The target was a 4'-phosphopantetheinyl transferase domain-containing protein from Eubacteriales.

Target sequence: MVDSQMRGFIRQFTEKEIEEVLKQENQYIAFAKRFSLKEAVYKSLHTFEGIRSFQEIEILTDSNGILFVSLYGRIKEIADKNGISQILLSVSYERDTIVSMAFAE

Starting nanobody, numbered sequentially along the chain: EVQLVESGGGVVQPGGSLRLSCAASGFTFSGYVMSWVRQAPGKGPEWVSSIFQRGSVTLYADSVKGRFTISRDNSKNTLYLQMNSLRPEDTALYYCARDSFGPGSDLYDYSSQGTLVTVSS

Folding the sequences together gives this model.
């Protein structure tokens, strides 16, 4: 049951992210963790240039259950231009609070 | 130049069906979330449905869920809306729109002119 206001939030995620989140027990927390990580990744790039969409910053889970980021479009161009080879992610959730960090190197 | 051209509107009796098409050109169609939006006489725009780039994720307004089906064919750069079990309250100008991915009230950066769907006896 998605109303028009929730639509705006969900469109910030890639199809793969949504497919992954829909398999999780608490979908709201899973969406919130990924959104918080997208914000952290964007900030870690220290750019003033606009990003077209948070879909350009894709957060997925590898086979070991570890979150990783893939960059696309404009944000990937910025990262490549600045010589960024990896982005390290950290996220935690406790008592309705999400803390996320991203380190670009 | 981005272009969206819709077709398939018309007059239909309650309980009837229509299929809308929206032909896209001037951009990489498969790279965008696409939506159908409708506007009834004297009312503001109402989001109807959205479909993600590969077509595996679809979203529907509660008012059309179970009756309307959004789909896309990326090889033909075409978006579709199959409308079944039509009701008089579905009467509206229907247009397709490309998601802007932007914040705020500018949810779409391009839209078609619209095709009128009238559900009436």
């Amino acid at each position: 049951m998605v109303d028009s206001q929730m639509r705006g939030f969900i469109r910030q995620f890639t199809e793969k992210e949504i497919e992954e989140v829909l398999k999780q027990e608490n979908q709201y927390i899973a969406f919130a963790k990924r959104f918080s990580l997208k914000e952290a990744v964007y900030k870690s790039l220290h750019t003033f240039e606009g990003i077209r969409s948070f879909q350009e910053i894709e957060i997925l889970t590898d086979s070991n259950g570890i979150l990783f980021v893939s960059l696309y479009g404009r944000i990937k161009e910025i990262a490549d231009k600045n010589g960024i080879s990896q982005i390290l992610l950290s996220v935690s959730y406790e008592r309705d609070t999400i803390v996320s960090m991203a380190f670009a190197e | 130049e981005v272009q969206l051209v819709e077709s398939g509107g018309g007059v239909v009796q309650p309980g009837g069906s229509l299929r809308l098409s929206c032909a896209a050109s001037g951009f990489t169609f498969s790279g965008y979330v696409m939506s159908w939006v409708r506007q009834a006489p004297g009312k503001g725009p109402e989001w109807v449905s959205s479909i993600f780039q590969r077509g595996s994720v679809t979203l529907y307004a509660d008012s059309v869920k179970g009756r309307f089906t959004i789909s896309r064919d990326n090889s033909k750069n075409t978006l579709y809306l199959q409308m079944n079990s039509l009701r008089p309250e579905d009467t509206a100008l229907y247009y397709c729109a490309r998601d802007s991915f932007g914040p705020g009230s500018d949810l779409y950066d391009y839209s078609s002119q619209g095709t009128l769907v009238t559900v009436s006896s």

The structures and the effect of each replacement were inferred by computation, not measured.

## Mutant 1: Gly55Asn, Val57His, Leu107Asp

The nanobody received Gly55Asn and Val57His in its second binding loop (CDR2) and Leu107Asp in its third (CDR3). Predicted binding was far weaker. Originally, the backbones of Gly55 and Val57 hydrogen-bonded to target Glu15, Val57 rested against Glu15 and Ile18, and Leu107 grazed Arg7 and Arg11. The mutant could not be placed reliably, and no single replacement could be blamed. The starting design remained the template, the best design so far.

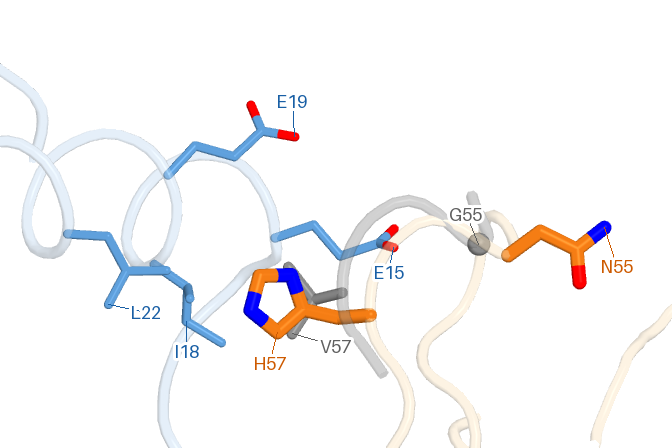
Val57His and Gly55Asn are shown with old side chains gray, new ones orange, and target Glu15, Ile18, Glu19 and Leu22 blue. In every panel, a dashed line is a polar contact in that particular model; the text goes by what most predictions agree on, which may be fewer bonds.

## Mutant 2: Gln53Arg

Gln53Arg, in CDR2, weakened predicted binding and was dropped. The glutamine had hydrogen-bonded to target Gln55. A longer, positively charged side chain may have fitted poorly there, but the modelled complex was too uncertain to tell.

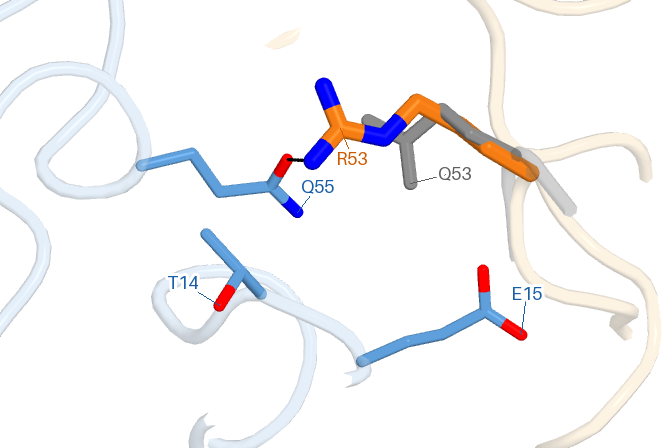
Gln53Arg is shown with target Thr14, Glu15 and Gln55.

## Mutant 3: Tyr32Gln

With Tyr32Gln in the first binding loop (CDR1), predicted binding hardly moved. The tyrosine had no consistent contact, and glutamine only brushed target Arg52. Elsewhere, binder Asp99 gained a salt bridge to target Arg7, while binder Phe101 lost its contact with Arg52. The template stayed as it was.

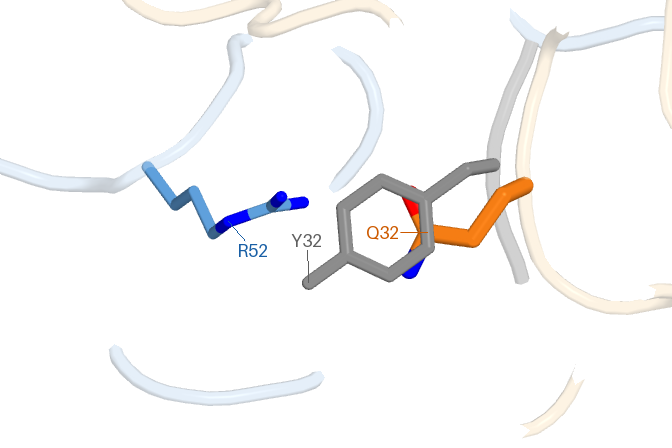
Tyr32Gln appears beside target Arg52.

## Mutant 4: Phe52Trp

The CDR2 replacement Phe52Trp made predicted binding stronger. Phenylalanine had lain against target Ile10, Glu15 and Ile18. Tryptophan kept those contacts, reached Arg11 and hydrogen-bonded to the backbone of Phe13, although binder Ser56 stopped packing against Glu15. Tryptophan's larger ring carries an NH donor that phenylalanine lacks, which probably suited a hydrophobic patch with exposed backbone beside it. This mutant became the template.

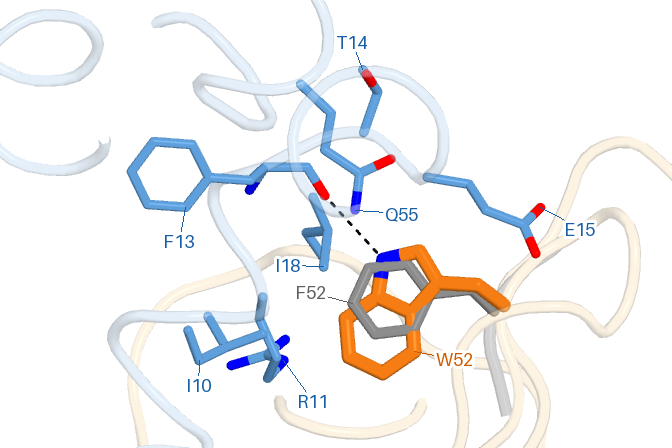
Phe52Trp is shown among target Ile10, Arg11, Phe13, Glu15 and Ile18.

## Mutant 5: Gln53Asn

Gln53Asn left predicted binding about the same and was not kept. In the template, Gln53 hydrogen-bonded to target Gln55 and, through its backbone, to Glu15. The shorter asparagine merely grazed Glu15. Those bonds therefore seemed dispensable, suggesting that arginine's earlier cost came from its bulk or charge.

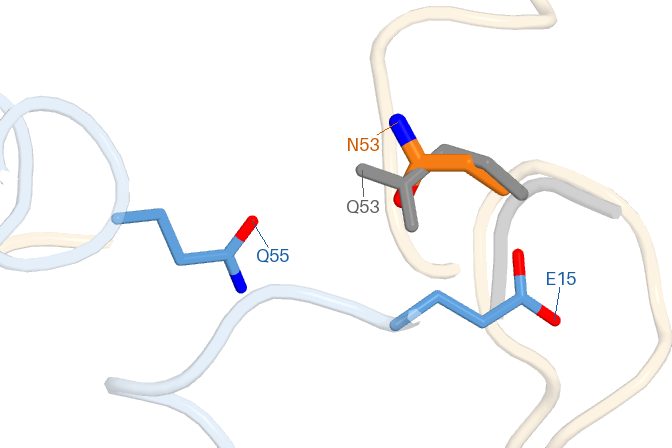
Gln53Asn appears with target Glu15 and Gln55.

## Mutant 6: Val33Ile

Predicted binding grew stronger with Val33Ile in CDR1. Valine had scarcely reached target Gln55, whereas isoleucine, one carbon larger, settled against Arg11. Arginine has a hydrocarbon stem beneath its charged tip, so a nonpolar neighbor can suit it. That contact may have outweighed the loss of binder Val57's backbone bond to target Glu15 and of binder Phe101's contact with Gln55. Ile33 joined Trp52 in the template.

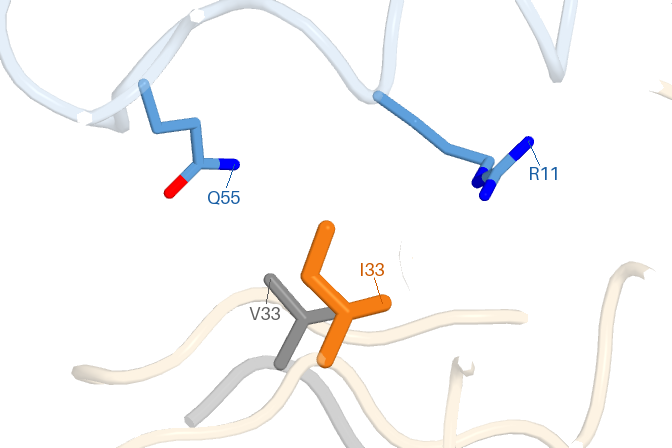
Val33Ile is shown with target Arg11 and Gln55.

## Mutant 7: Val57Asn, Asp99Tyr, Phe101Arg

Combining Val57Asn in CDR2 with Asp99Tyr and Phe101Arg in CDR3 gave much weaker predicted binding. Val57 had covered target Glu15 and Ile18, Asp99 had formed a salt bridge with Arg11, and Phe101 had leaned on Arg52 and Ser53. No trustworthy arrangement emerged for the mutant, which was discarded. Lost hydrophobic contact, the missing salt bridge and a positive charge near target Arg52 were all plausible causes.

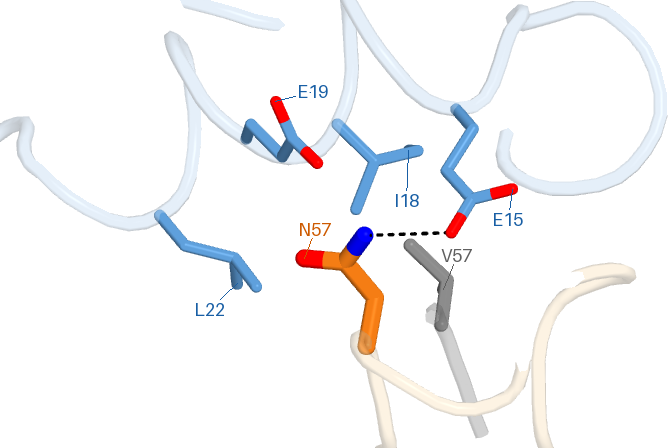
Val57Asn appears with target Glu15, Ile18, Glu19 and Leu22.

## Mutant 8: Trp52Arg, Val57Asn, Asp99Lys

Trp52Arg, Val57Asn and Asp99Lys together weakened predicted binding sharply, and the template stood. The replacements removed both nonpolar side chains lying on target Ile18 and reversed the charge that had paired with Arg11. Repulsion and poorer packing were likely, but the mutant's position on the target was uncertain and the effects could not be separated.

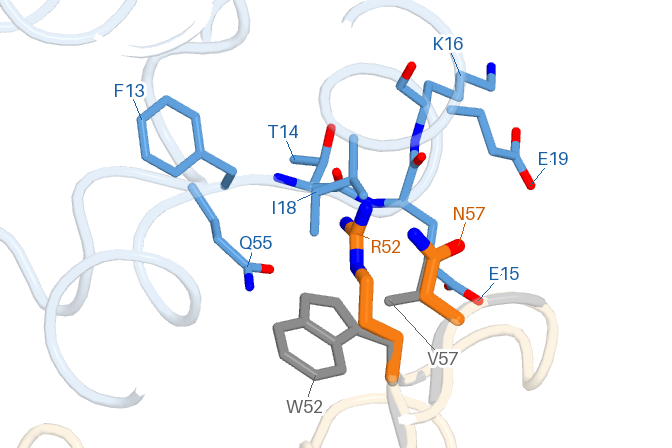
Trp52Arg and Val57Asn are laid onto the earlier design's pose, with target Phe13, Glu15, Ile18 and Glu19.

## Mutant 9: Val57Leu, Leu59Val, Gly102Asp

This mutant carried Val57Leu, Leu59Val on the strand after CDR2, and Gly102Asp in CDR3. Its predicted binding was far weaker, and it was set aside. Leu57 kept target Ile18 but traded packing against Glu15 for a backbone hydrogen bond. Val59 met target Val2, where leucine had skimmed Ile10, and Asp102 retained glycine's backbone bond to Arg11. These modest shifts did not explain so large a loss.

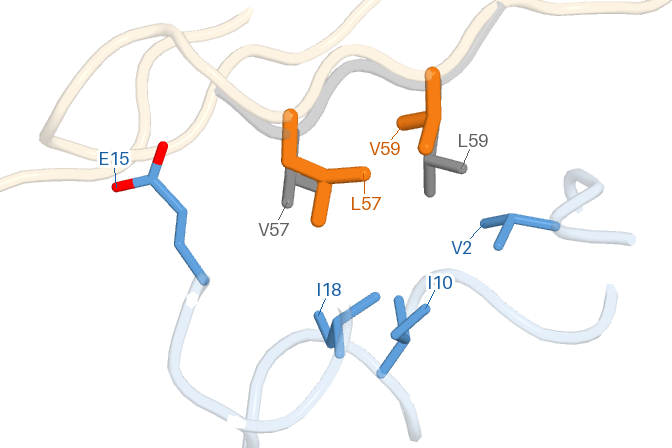
Val57Leu and Leu59Val are shown with target Val2, Ile10, Glu15 and Ile18.

## Mutant 10: Leu107Val

Leu107Val in CDR3 made little difference to predicted binding. Leucine had rested on target Arg11, which the shorter valine hardly reached. Its neighbors in the loop may have compensated: Gly104 gained a backbone bond to Arg11, while Ser105 packed against target Arg7 and Asp106 formed a salt bridge with it. The template kept leucine.

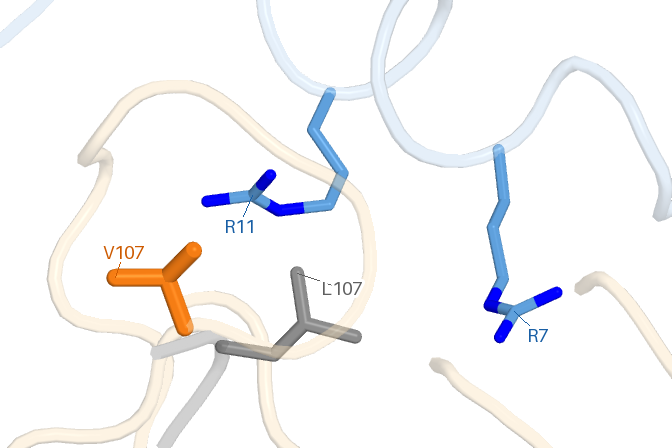
Leu107Val appears beside target Arg7 and Arg11.

## Mutant 11: Arg54Phe

Predicted binding held steady after Arg54Phe in CDR2, which was not adopted. Phenylalanine preserved arginine's packing and backbone bond with target Glu15 but could not make its salt bridge. Binder Trp52 also picked up contact with target Arg11. A positive charge at position 54 thus appeared optional.

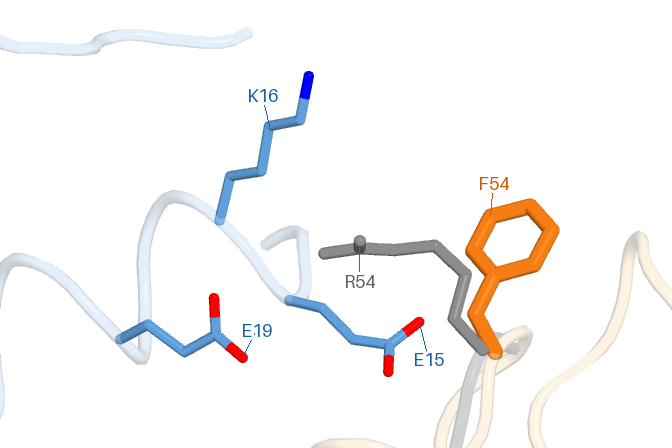
Arg54Phe is shown with target Glu15, Lys16 and Glu19.

## Mutant 12: Gly55Lys

Gly55Lys led to weaker predicted binding, so glycine stayed. The backbone bond to target Glu15 survived, and binder Trp52 gained contact with Arg11. Binder Arg54 lost its salt bridge to Glu15, but the previous mutant had tolerated that loss. Glycine can adopt backbone angles that strain other residues, so the cost may instead have lain in the shape of the CDR2 turn.

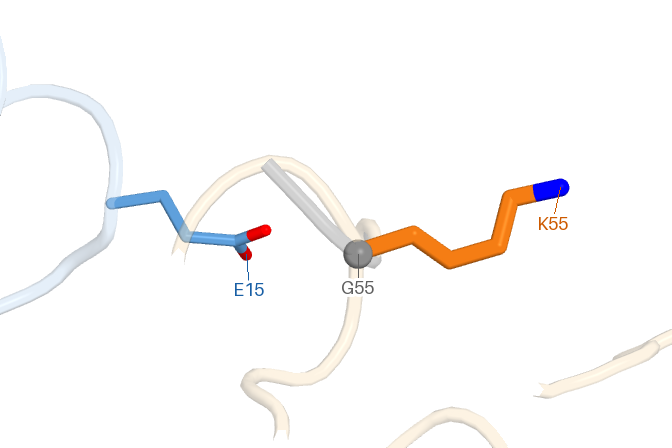
Gly55Lys appears beside target Glu15.

## Mutant 13: Gly102Tyr

Gly102Tyr produced no clear change in predicted binding. Tyrosine made the same backbone bond to target Arg11 as glycine had. Binder Trp52 gained contact with Arg11, and binder Phe101 added a backbone bond to Gln12. This CDR3 position apparently had room for a large ring but drew no benefit from it, and the template was retained.

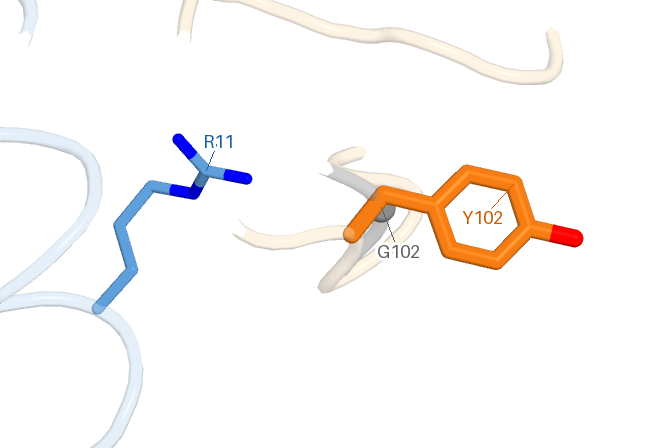
Gly102Tyr is shown with target Arg11.

## Mutant 14: Arg54Glu, Ser56Asn, Leu59His

With Arg54Glu, Ser56Asn and Leu59His, predicted binding became much weaker. Glu54 kept the packing and backbone bond with target Glu15, but like charges replaced the salt bridge. Asn56 kept its backbone bond while losing serine's side-chain bonds to Glu15 and Glu19. His59, like leucine, only brushed Ile10, and binder Val57 regained a backbone bond to Glu15. A poorer match to the target's two glutamates was a likely cause, though no replacement was tested alone. None was carried forward.

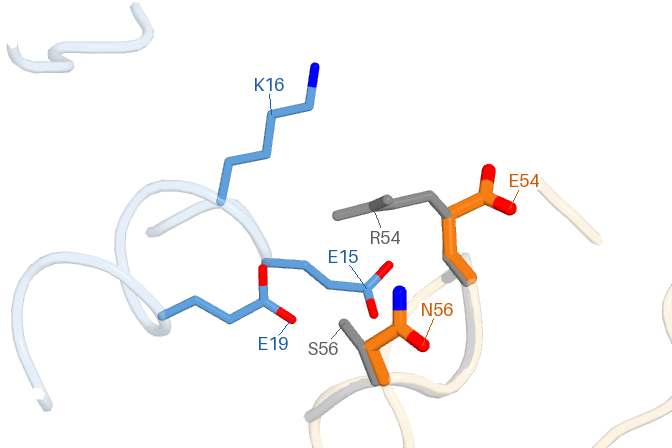
Arg54Glu and Ser56Asn appear with target Glu15, Lys16 and Glu19.

## Mutant 15: Ser56Pro

Ser56Pro weakened predicted binding and was rejected. Serine had hydrogen-bonded to target Glu15 and Glu19, whereas proline made only glancing contact with them. Proline has neither a hydroxyl nor a backbone NH to offer a carboxylate, which probably cost more than binder Leu59 gained by settling against target Ile10.

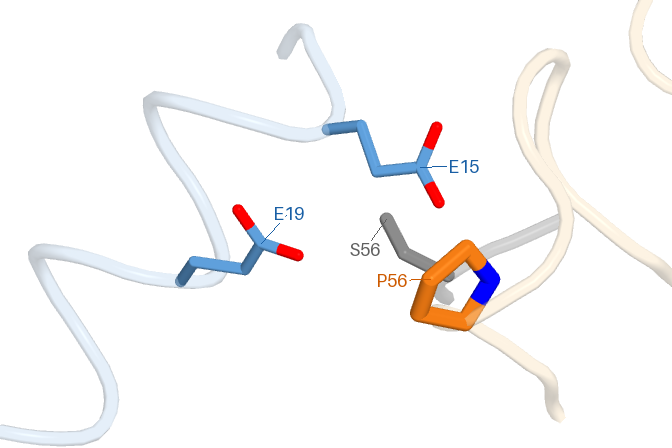
Ser56Pro is shown with target Glu15 and Glu19.

## Mutant 16: Ser56Thr, Phe101Leu, Leu107Tyr

Ser56Thr, Phe101Leu and Leu107Tyr together strengthened predicted binding. Threonine, which also has a hydroxyl, preserved serine's bonds to target Glu15 and Glu19. Leu101 exchanged phenylalanine's packing against Arg52 and Ser53 for a backbone bond to Ser53. Tyr107 spread across Arg7, Gly8 and Arg11, where leucine had covered only Arg11.

Elsewhere, target Arg11 gained contact with binder Trp52 and a hydrogen bond from Ser100, while losing its packing with Asp99. Binder Pro103 came to rest on target Phe54. Broader CDR3 contact may have helped, but the credit belonged to the set, and all three replacements entered the template.

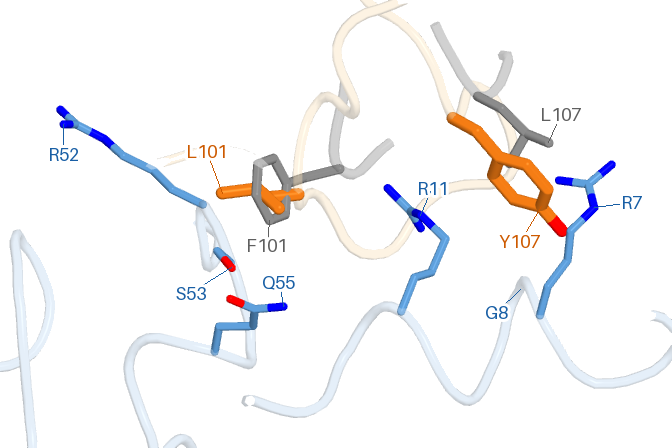
Phe101Leu and Leu107Tyr appear with target Arg7, Gly8, Arg11, Arg52 and Ser53.

## Mutant 17: Leu101Gln

Predicted binding was weaker with Leu101Gln, so leucine remained. The backbone bond to target Ser53 persisted, but binder Pro103 lost contact with target Phe54. A hydrophobic side chain at position 101 may have helped position this stretch of CDR3.

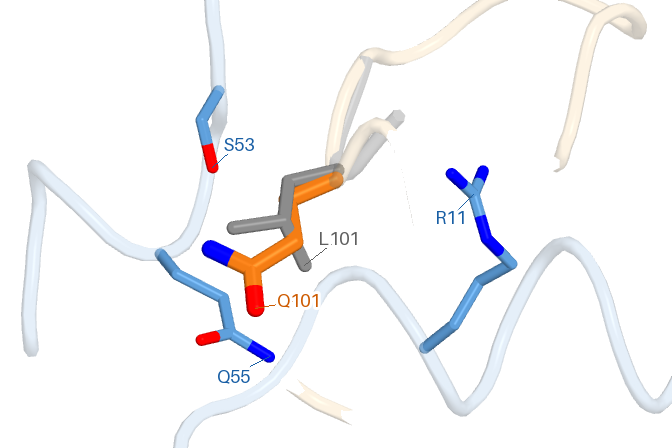
Leu101Gln is shown with target Arg11, Ser53 and Gln55.

## Mutant 18: Trp52Ile, Val57Lys, Leu59Ile

The combination of Trp52Ile, Val57Lys and Leu59Ile gave weaker predicted binding and was not kept. Ile52 still met target Ile10, Glu15 and Ile18 but lost Arg11 and the bond to Phe13. Lys57 lay against Met6 and Leu22 instead of Glu15 and Ile18, and position 59 shifted from Val2 and Arg7 to Asp3, Met6, Arg7 and Ile10. Binder Tyr60 and Lys65 gained bonds to target Asp3, while binder Gln53, Gly55 and Thr56 lost their backbone bonds to Glu15. The new contacts apparently did not repay CDR2's loosened hold.

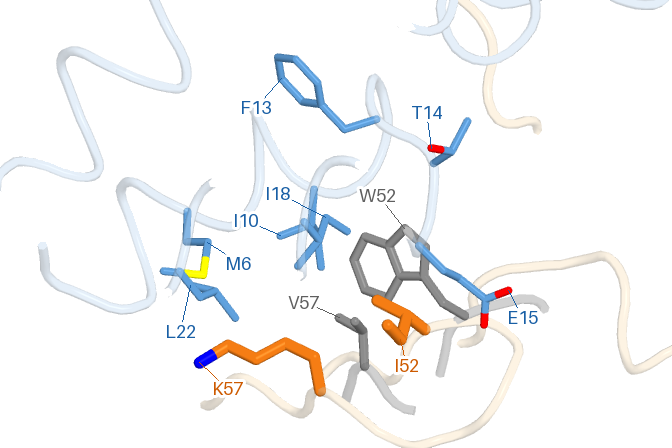
Trp52Ile and Val57Lys appear with target Met6, Ile10, Phe13, Glu15, Ile18 and Leu22.

## The final design

The best design overall carried Val33Ile, Phe52Trp, Ser56Thr, Phe101Leu and Leu107Tyr, and its predicted binding was far stronger than that of the start.

Final sequence: EVQLVESGGGVVQPGGSLRLSCAASGFTFSGYIMSWVRQAPGKGPEWVSSIWQRGTVTLYADSVKGRFTISRDNSKNTLYLQMNSLRPEDTALYYCARDSLGPGSDYYDYSSQGTLVTVSS

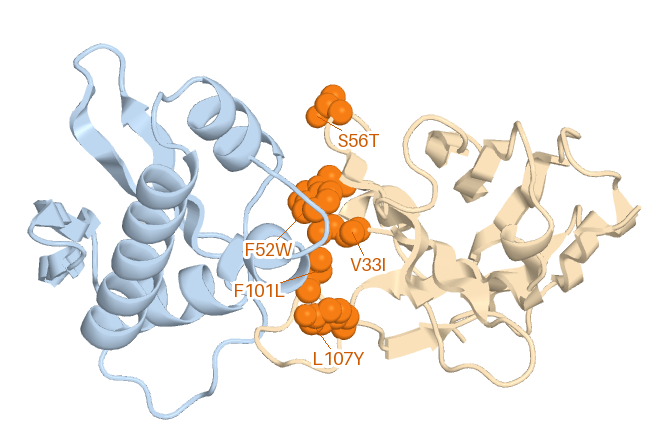
The whole final complex is shown with the target pale blue, the binder pale orange, and side chains that differ from the start as orange spheres.

The predictions favored a binder that held target Glu15 with CDR2 and surrounded target Arg11 with all three loops. Around Glu15, that meant backbone hydrogen bonds from binder positions 53 to 56, glycine at 55, and a small hydroxyl side chain at 56 that also reached Glu19. Tryptophan was preferred at 52, where it combined packing with a hydrogen bond. Valine at 57, against target Ile18, was the safest choice, although it was only ever replaced alongside other residues.

Around Arg11, the favored binder had isoleucine at 33, aspartate at 99 and, as part of a combined change, tyrosine at 107. Leucine served better than glutamine at 101. Positions 32, 53, 54 and 102 each tolerated a replacement without gain.

The predictions argued against arginine at 53, lysine at 55 and proline at 56. Less directly, the combined mutants warned against placing an acid at 54 beside the target's glutamates, putting polar or charged side chains on its Ile18 patch, and removing the negative charge at 99 that paired with Arg11.